# Mutating a nanobody against a bacterial DUF4325 domain-containing protein

Target, a DUF4325 domain-containing protein: MTVYNFAEKFCKAPGPRTENIGPCSGEKFRVEVLEKWFEAGDPIEIDVSDTVLNFGPSFLSEAFGKIAIKFGEKRFYEIIHVSDKGNRNKKLKELIIKHVTIALSKSK

Starting nanobody, numbered sequentially along the chain: DVQLVESGGGLVQPGGSLRLSCAASESAFKGYVMAWYRQGPGEQRELVAVINPQGDTFYADSVKGRFTISRDNAKNMVYLLMSNLRPEDTAVYYCNRHGGGPWGQGTQVTVSS

In silico complex, binder last:
């Protein structure tokens, strides 16, 4: 399983919802990273151990919430994995489930 | 094809513990995010806990720190360990795929002194 170190390969910190608001956005992460992994169909393990800020709800909703709506919840968890290292990854696991749940409930 | 059988409910005193079990058909379980729901008297069914195929979990605020969801992927089983039970936890408990589907009969949990 490929390990994707968020700080090294994307940004040291997650940014706002969309790139027009600011850099390192949930939109950019979704379009440039997540959608490509879903199209390829390969599992990815995200590692956020080296990030310098926590993930905000706008980033989580735009990146993970919208991907879950587009590909479905079962497919989402087939592809998206999070590292077991440390508290930042543990919190991200919880936040992903929370925001995917919210997104799927509102996508009617 | 989709079948879910909940068990392990009962009458328990406040502060007590119970372990609920959910036996699922492979078609209801394999690769799915699984969840426990509950419905109290006169209430809507509410999400209690979620577990994805990797074992990552999320809990409703009302049960966080008291309840533990787990799964056995080899046996197609989902569990809910409930600790420090309170009268407001009294409900019929249901397991299902996250987002719902055909519901089982559920298992009654009654917390009363």

All structures and binding effects described here are computed, not measured.

## 1. K30F+Y32R+P53A

In the nanobody's CDR1, Lys30 grazes target Lys74 and Tyr32 rests against it, while Pro53 in CDR2 lies on target Tyr77. Mutating all three is predicted to impair binding severely.

No reliable binding geometry emerges. Arg32 would bring a positive charge toward Lys74, and Ala53 would offer Tyr77 less surface than proline does, but the effects cannot be separated.

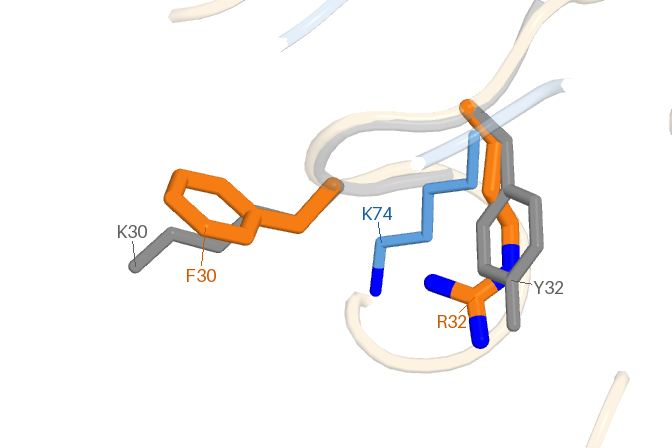
Y32R and K30F near target Lys74, superimposed on the earlier pose, with old side chains in gray, new ones in orange and target residues in blue. Each close-up shows one of several predicted models, with close polar atoms joined by dashes; a bond that most other predictions lack is treated as absent in the text.

## 2. V33E+D56W+F58Y

The binder's Val33 touches target Glu73 and Tyr77, its Asp56 forms a salt bridge with target Lys93, and its Phe58 covers target Ile97 and Lys98. The modelled interaction gets much weaker with this variant.

The complex has no well-defined arrangement. Plausibly, Glu33 repels the like-charged Glu73, while tryptophan cannot replace the charge pairing of Asp56.

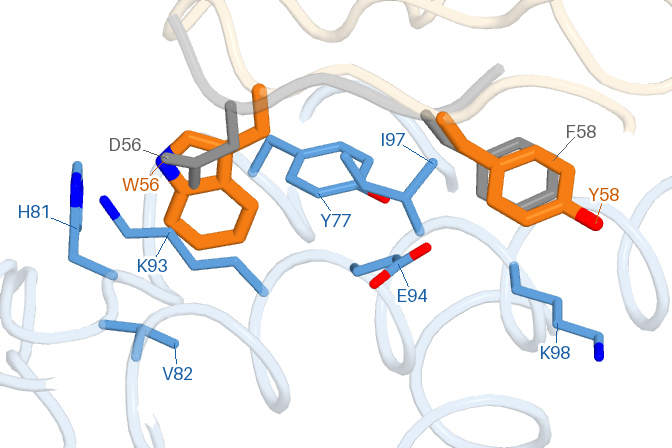
F58Y and D56W, with target residues including Lys93, Glu94, Ile97 and Lys98.

## 3. G99Y

Gly99, in CDR3, has no lasting contact with the target. Placing tyrosine here is computed to be unfavorable.

Tyr99 reaches target Leu104 and Ser105 and hydrogen-bonds to the backbone of Thr101 and Ser105. However, the neighboring binder residue His98 loses its hydrogen bond to Thr101. The two side chains may compete for this stretch of helix, so that added contact brings no net benefit.

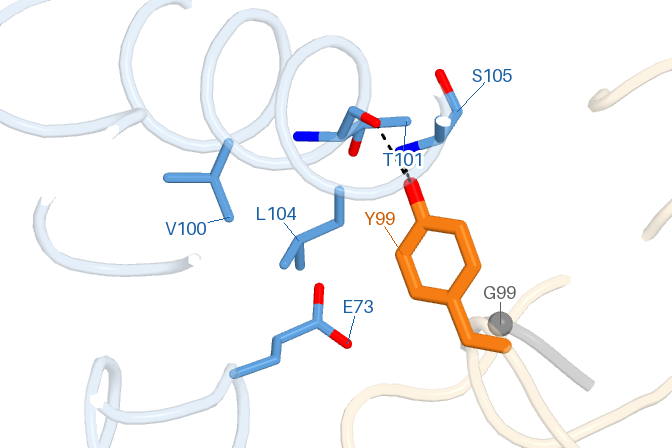
G99Y with target Glu73, Val100, Thr101, Leu104 and Ser105.

## 4. V33I+D56Y+F58M

This variant alters the binder residues facing target Glu73 and Tyr77 (Val33), Lys93 (Asp56), and Ile97 and Lys98 (Phe58). The result is a large predicted loss.

The nanobody cannot be placed with confidence. Isoleucine and methionine keep their positions hydrophobic, but the extra carbon of Ile33 may crowd the target, and Tyr56 gives up the salt bridge.

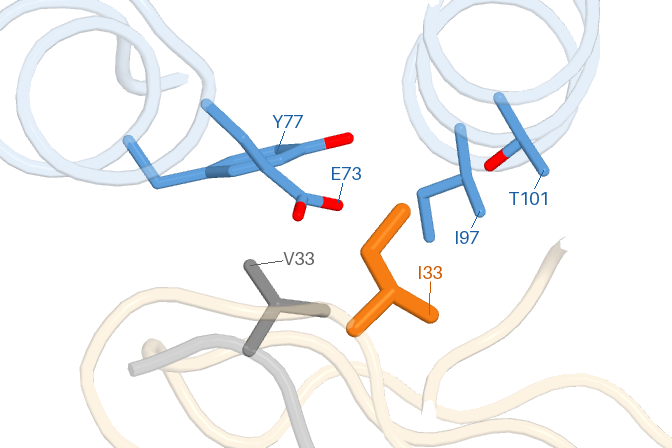
V33I with target Glu73, Tyr77, Ile97 and Thr101.

## 5. G31K+F58E+H98S

Binder Gly31 only brushes target Lys74, and Phe58 sits on target Ile97 and Lys98. His98 in CDR3 packs against and hydrogen-bonds to target Glu73 and Thr101. The three mutations are predicted to destabilize the complex greatly.

The pose becomes uncertain. Likely liabilities include a charged Glu58 over the hydrophobic Ile97 and a new lysine close to Lys74. Serine may also be too short to make the histidine's bonds.

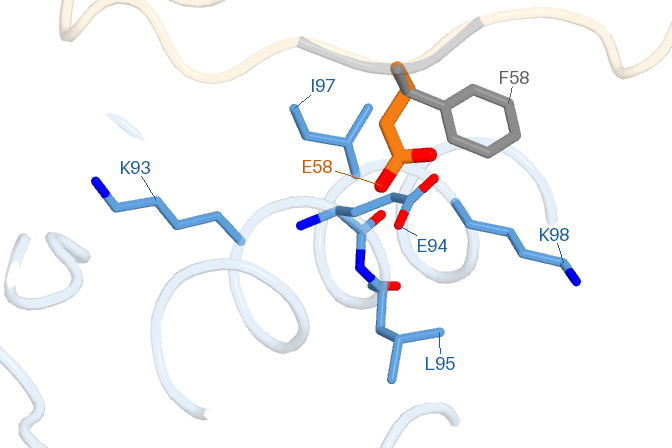
F58E superimposed on the earlier pose, near target Lys93, Glu94, Leu95, Ile97 and Lys98.

## 6. F58L+H98P+G99Y

Here the binder exchanges the Phe58 ring on target Ile97 and Lys98, the His98 side chain bonded to target Glu73 and Thr101, and the uninvolved Gly99. The combination is predicted to improve binding and becomes the best design so far.

Leu58 retains Ile97 and Lys98 and adds target Glu94. Pro98 rests on Thr101, while Tyr99 hydrogen-bonds to Glu73 and lies against target Leu104 and Ser105. Elsewhere, binder Tyr32 gains contact with Glu73, the Val33 backbone hydrogen-bonds to it, and Asn52 reaches Ile97. A salt bridge from framework Lys64 to Glu94 is lost.

G99Y alone is a predicted loss, so context matters. Replacing His98 may free tyrosine to take over the bond to Glu73, though Leu58 could also account for the gain.

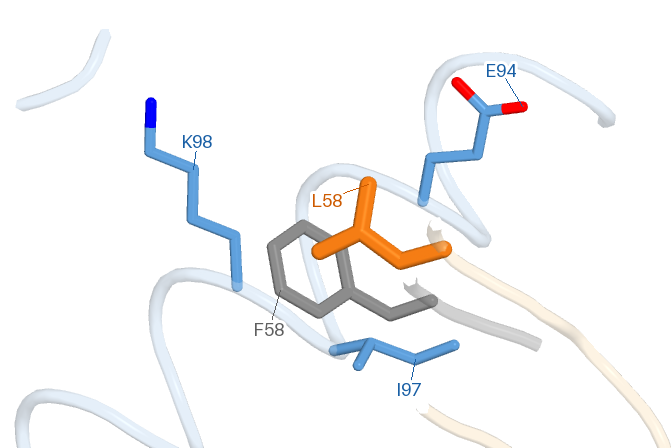
F58L with target Glu94, Ile97 and Lys98.

## 7. V33Y+D56Y+T57D

Binder Val33 contacts target Glu73 and Tyr77, Asp56 pairs with target Lys93, and Thr57 in CDR2 skims target Glu94 and Ile97. Against the best design so far, this variant is computed to be highly unfavorable.

No dependable pose is found. Tyrosine may be too bulky for position 33, and the CDR2 mutations move a negative charge away from Lys93 and toward Glu94, where it could be repelled.

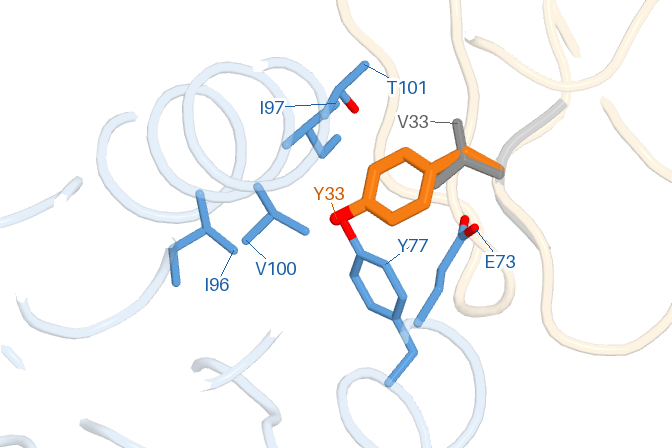
V33Y superimposed on the earlier pose, with target residues including Glu73, Tyr77, Ile97 and Thr101.

## 8. G31P+R97G+Y99N

Binder Gly31 lightly touches target Glu73 and Lys74, and Arg97 in CDR3 just reaches Glu73. Tyr99 bonds to Glu73 and leans on target Leu104 and Ser105. With all three replaced, the modelled interaction weakens sharply.

The binding mode is left unresolved. Asparagine lacks tyrosine's reach and broad surface, while adding a proline and a glycine could reshape both loops.

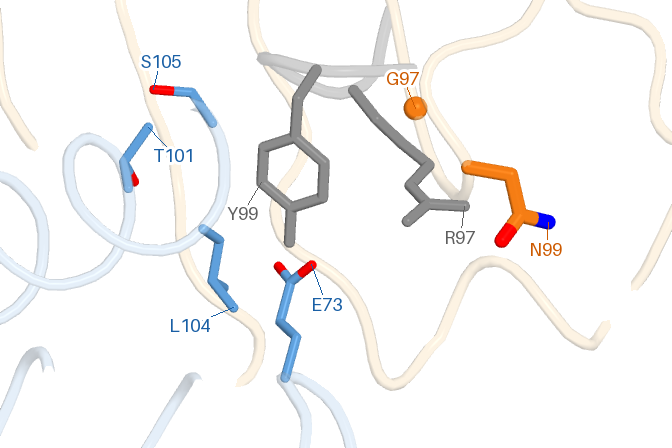
Y99N and R97G superimposed on the earlier pose, with target Glu73, Thr101, Leu104 and Ser105.

## 9. V33A

Binder Val33 presses against target Glu73 and Tyr77, and its backbone hydrogen-bonds to Glu73. Trimming it to alanine gives a predicted gain, and the mutation is carried forward.

Ala33 keeps the backbone bond but gives up the side-chain packing. Space here is probably tight, so a smaller residue may let the surrounding loops settle more comfortably. That reading fits the large predicted losses of the variants containing Glu33, Ile33 or Tyr33, although each has other mutations too.

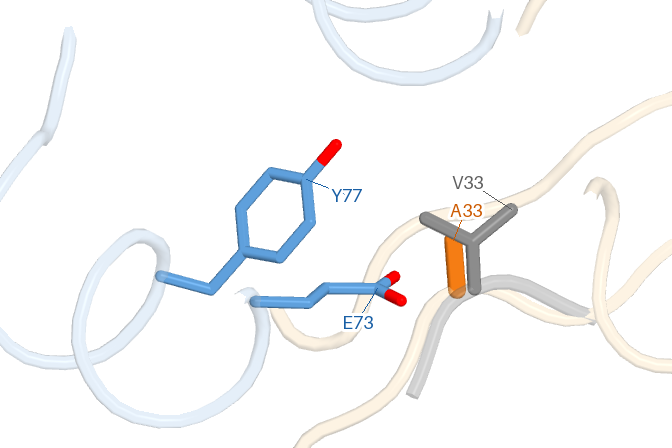
V33A with target Glu73 and Tyr77.

## 10. G31A+N52L+P98A

Binder Gly31 sits at the fringe of target Glu73, Lys74 and Tyr77. Asn52 contacts target Tyr77 and Ile97, and Pro98 contacts target Thr101. Together, the mutations are predicted to destabilize the complex markedly.

The model offers no trustworthy placement. Leucine might seem suited to Tyr77 and Ile97, but it is larger than asparagine and cannot make side-chain hydrogen bonds. Losing glycine and proline may also alter the loop shapes.

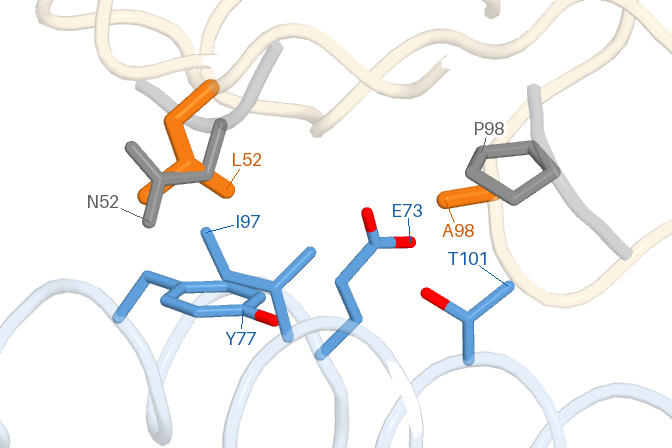
N52L and P98A with target Glu73, Tyr77, Ile97 and Thr101.

## 11. A28I+K30S+G101E

Neither Ala28 in CDR1 nor Gly101 in CDR3 engages the target consistently, and binder Lys30 only grazes target Lys74. Predicted binding is essentially unchanged, and the variant is not kept.

Ile28 and Glu101 stay clear of the target, and Ser30 remains marginal to Lys74. These positions probably tolerate change because they lie outside the main interface.

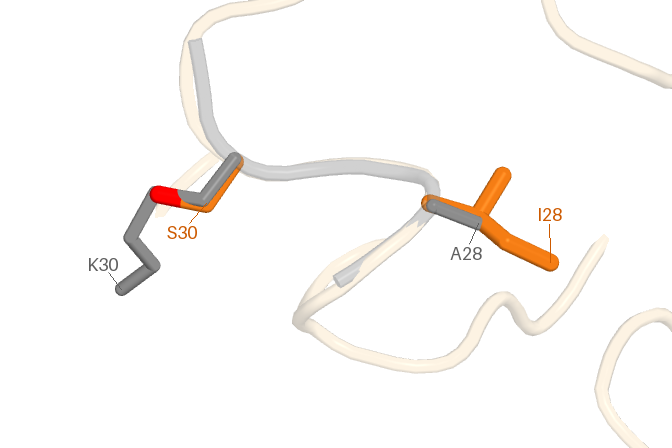
K30S and A28I, with no target residue close enough to be drawn.

## 12. G100R

Binder Gly100, in CDR3, makes no persistent target contact. Arginine here is computed to be about neutral, leaving the V33A variant as the best design so far.

Arg100 makes only a glancing contact with target Lys108. Both are positively charged, but they presumably meet too loosely to matter.

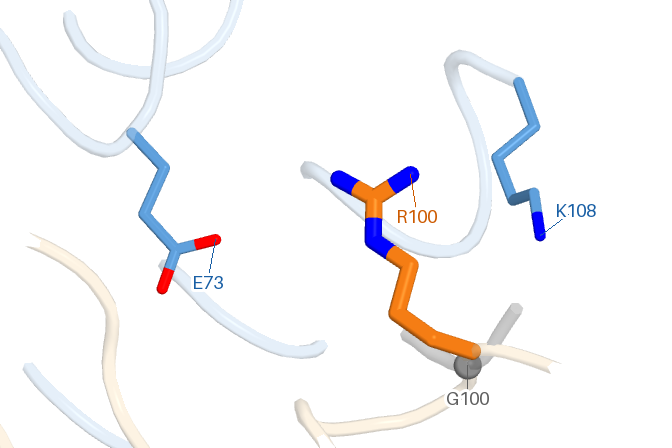
G100R with target Glu73 and Lys108.

## 13. A33R+L58D+P98Q

Binder Ala33 bonds to target Glu73 through its backbone, Leu58 lies on target Ile97 and Lys98, and Pro98 meets target Thr101. Substituting charged or polar residues at all three is predicted to impair binding drastically.

No convincing pose remains. Arg33 and Asp58 might in principle pair with Glu73 and Lys98, but arginine probably overfills its site, and aspartate is a poor partner for Ile97.

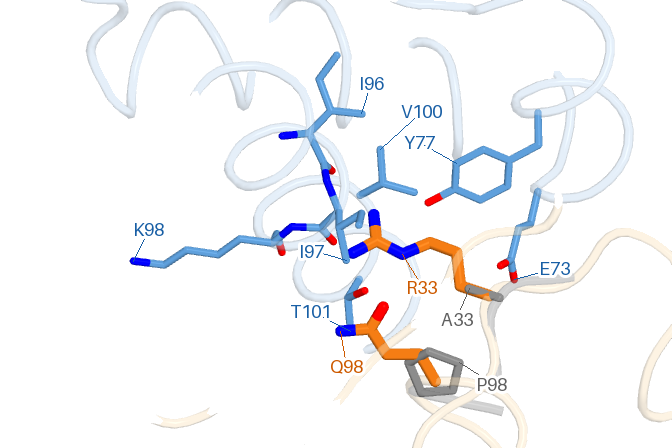
A33R and P98Q superimposed on the earlier pose, with target residues including Glu73, Tyr77, Ile97 and Thr101.

## 14. A28I+G100R+G101E

The binder's Ala28, Gly100 and Gly101 all lack sustained contact with the target. Mutating them together is predicted to stabilize the complex, making this the best design so far.

None of the new side chains holds a target contact, although binder Leu58 regains its packing against target Glu94. The contacts do not readily explain the gain, and each mutation has already appeared in a neutral variant. Replacing two glycines may stiffen CDR3, but this is speculative.

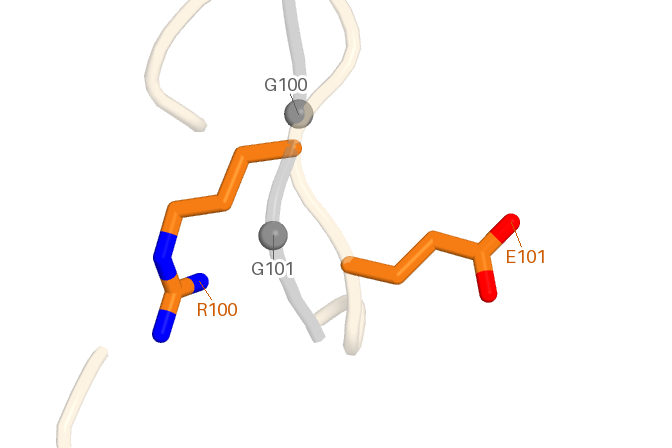
G100R and G101E, with no target residue near enough to be drawn.

## 15. L58Y

Binder Leu58 spans Glu94, Ile97 and Lys98 on a target helix. With tyrosine in its place, the modelled interaction gets weaker, so leucine stays.

Tyr58 still touches Ile97 and Lys98 but loses Glu94, the same pattern as the original phenylalanine. A compact, branched side chain appears to fit this surface better than a flat ring.

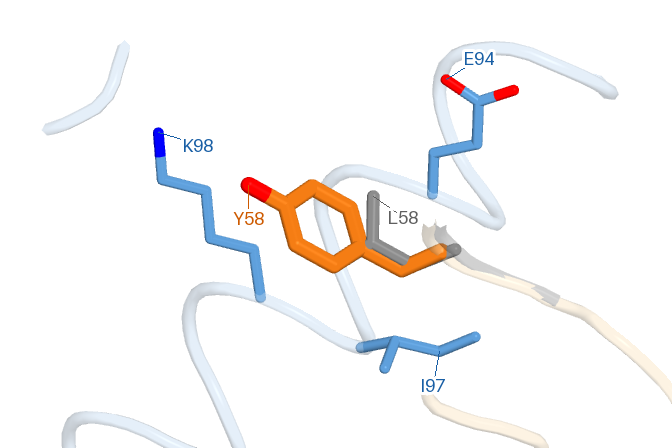
L58Y with target Glu94, Ile97 and Lys98.

## 16. G31P+D56S+Y99N

Binder Gly31 borders target Glu73, Lys74 and Tyr77, and Asp56 is salt-bridged to target Lys93. Tyr99 now packs against target Thr101 and Ser105. This variant brings a large predicted loss and is set aside.

Pro31 gains contact with Lys74, and binder Arg97 forms a salt bridge with Glu73. Ser56, however, touches Lys93 without pairing charges, and Asn99 keeps only Ser105. These losses likely outweigh the additions, though proline could also strain CDR1.

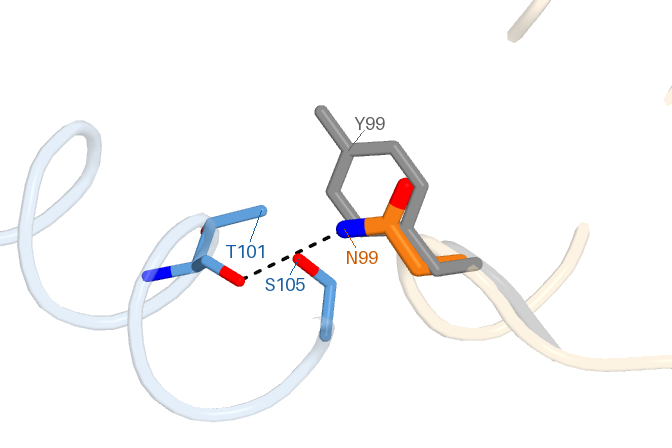
Y99N with target Thr101 and Ser105.

## The final design and what the target favors

The best design overall is variant 14, which carries A28I+V33A+F58L+H98P+G99Y+G100R+G101E. Its interface is confidently modelled, and it is predicted to bind far better than the starting nanobody.

Final sequence: DVQLVESGGGLVQPGGSLRLSCAASESIFKGYAMAWYRQGPGEQRELVAVINPQGDTLYADSVKGRFTISRDNAKNMVYLLMSNLRPEDTAVYYCNRPYREPWGQGTQVTVSS

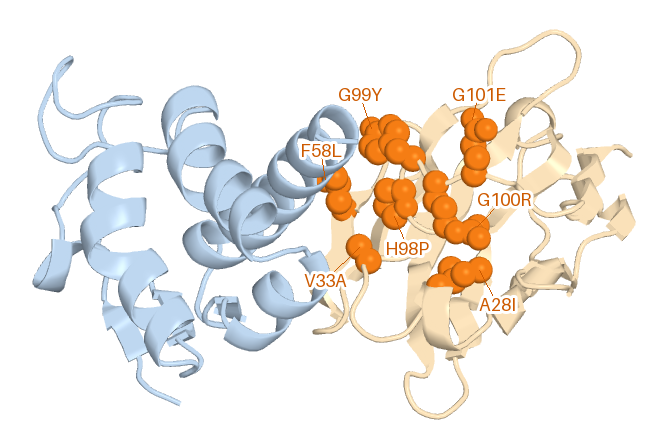
The final complex, with the target in pale blue, the binder in pale orange and side chains that differ from the start as orange spheres.

The predictions favor a close fit against the target's helices. Single mutations give the clearest guidance: a small alanine at binder position 33, whose backbone bonds to target Glu73, and leucine rather than tyrosine at position 58, across target Glu94, Ile97 and Lys98. In CDR3, Pro98 covers target Thr101 and Tyr99 spans Thr101 and Ser105, but the tyrosine is favored only in combination with other changes.

The retained binder residues complete the interface. Tyr32 lies against target Glu73 and Lys74, while Val50, Asn52 and Pro53 cover the hydrophobic surface of target Tyr77 and Ile97. Polar Gln54 bonds to the target backbone at Tyr77 and Ile80 and rests on His81, and acidic Asp56 pairs with target Lys93. Binder positions 28, 30, 100 and 101 appear more permissive.

The predictions argue against bulk at position 33, charge at 58, removing the acid at 56, shortening Tyr99 and replacing Gly31. These warnings come from variants with several mutations, so each is less certain on its own.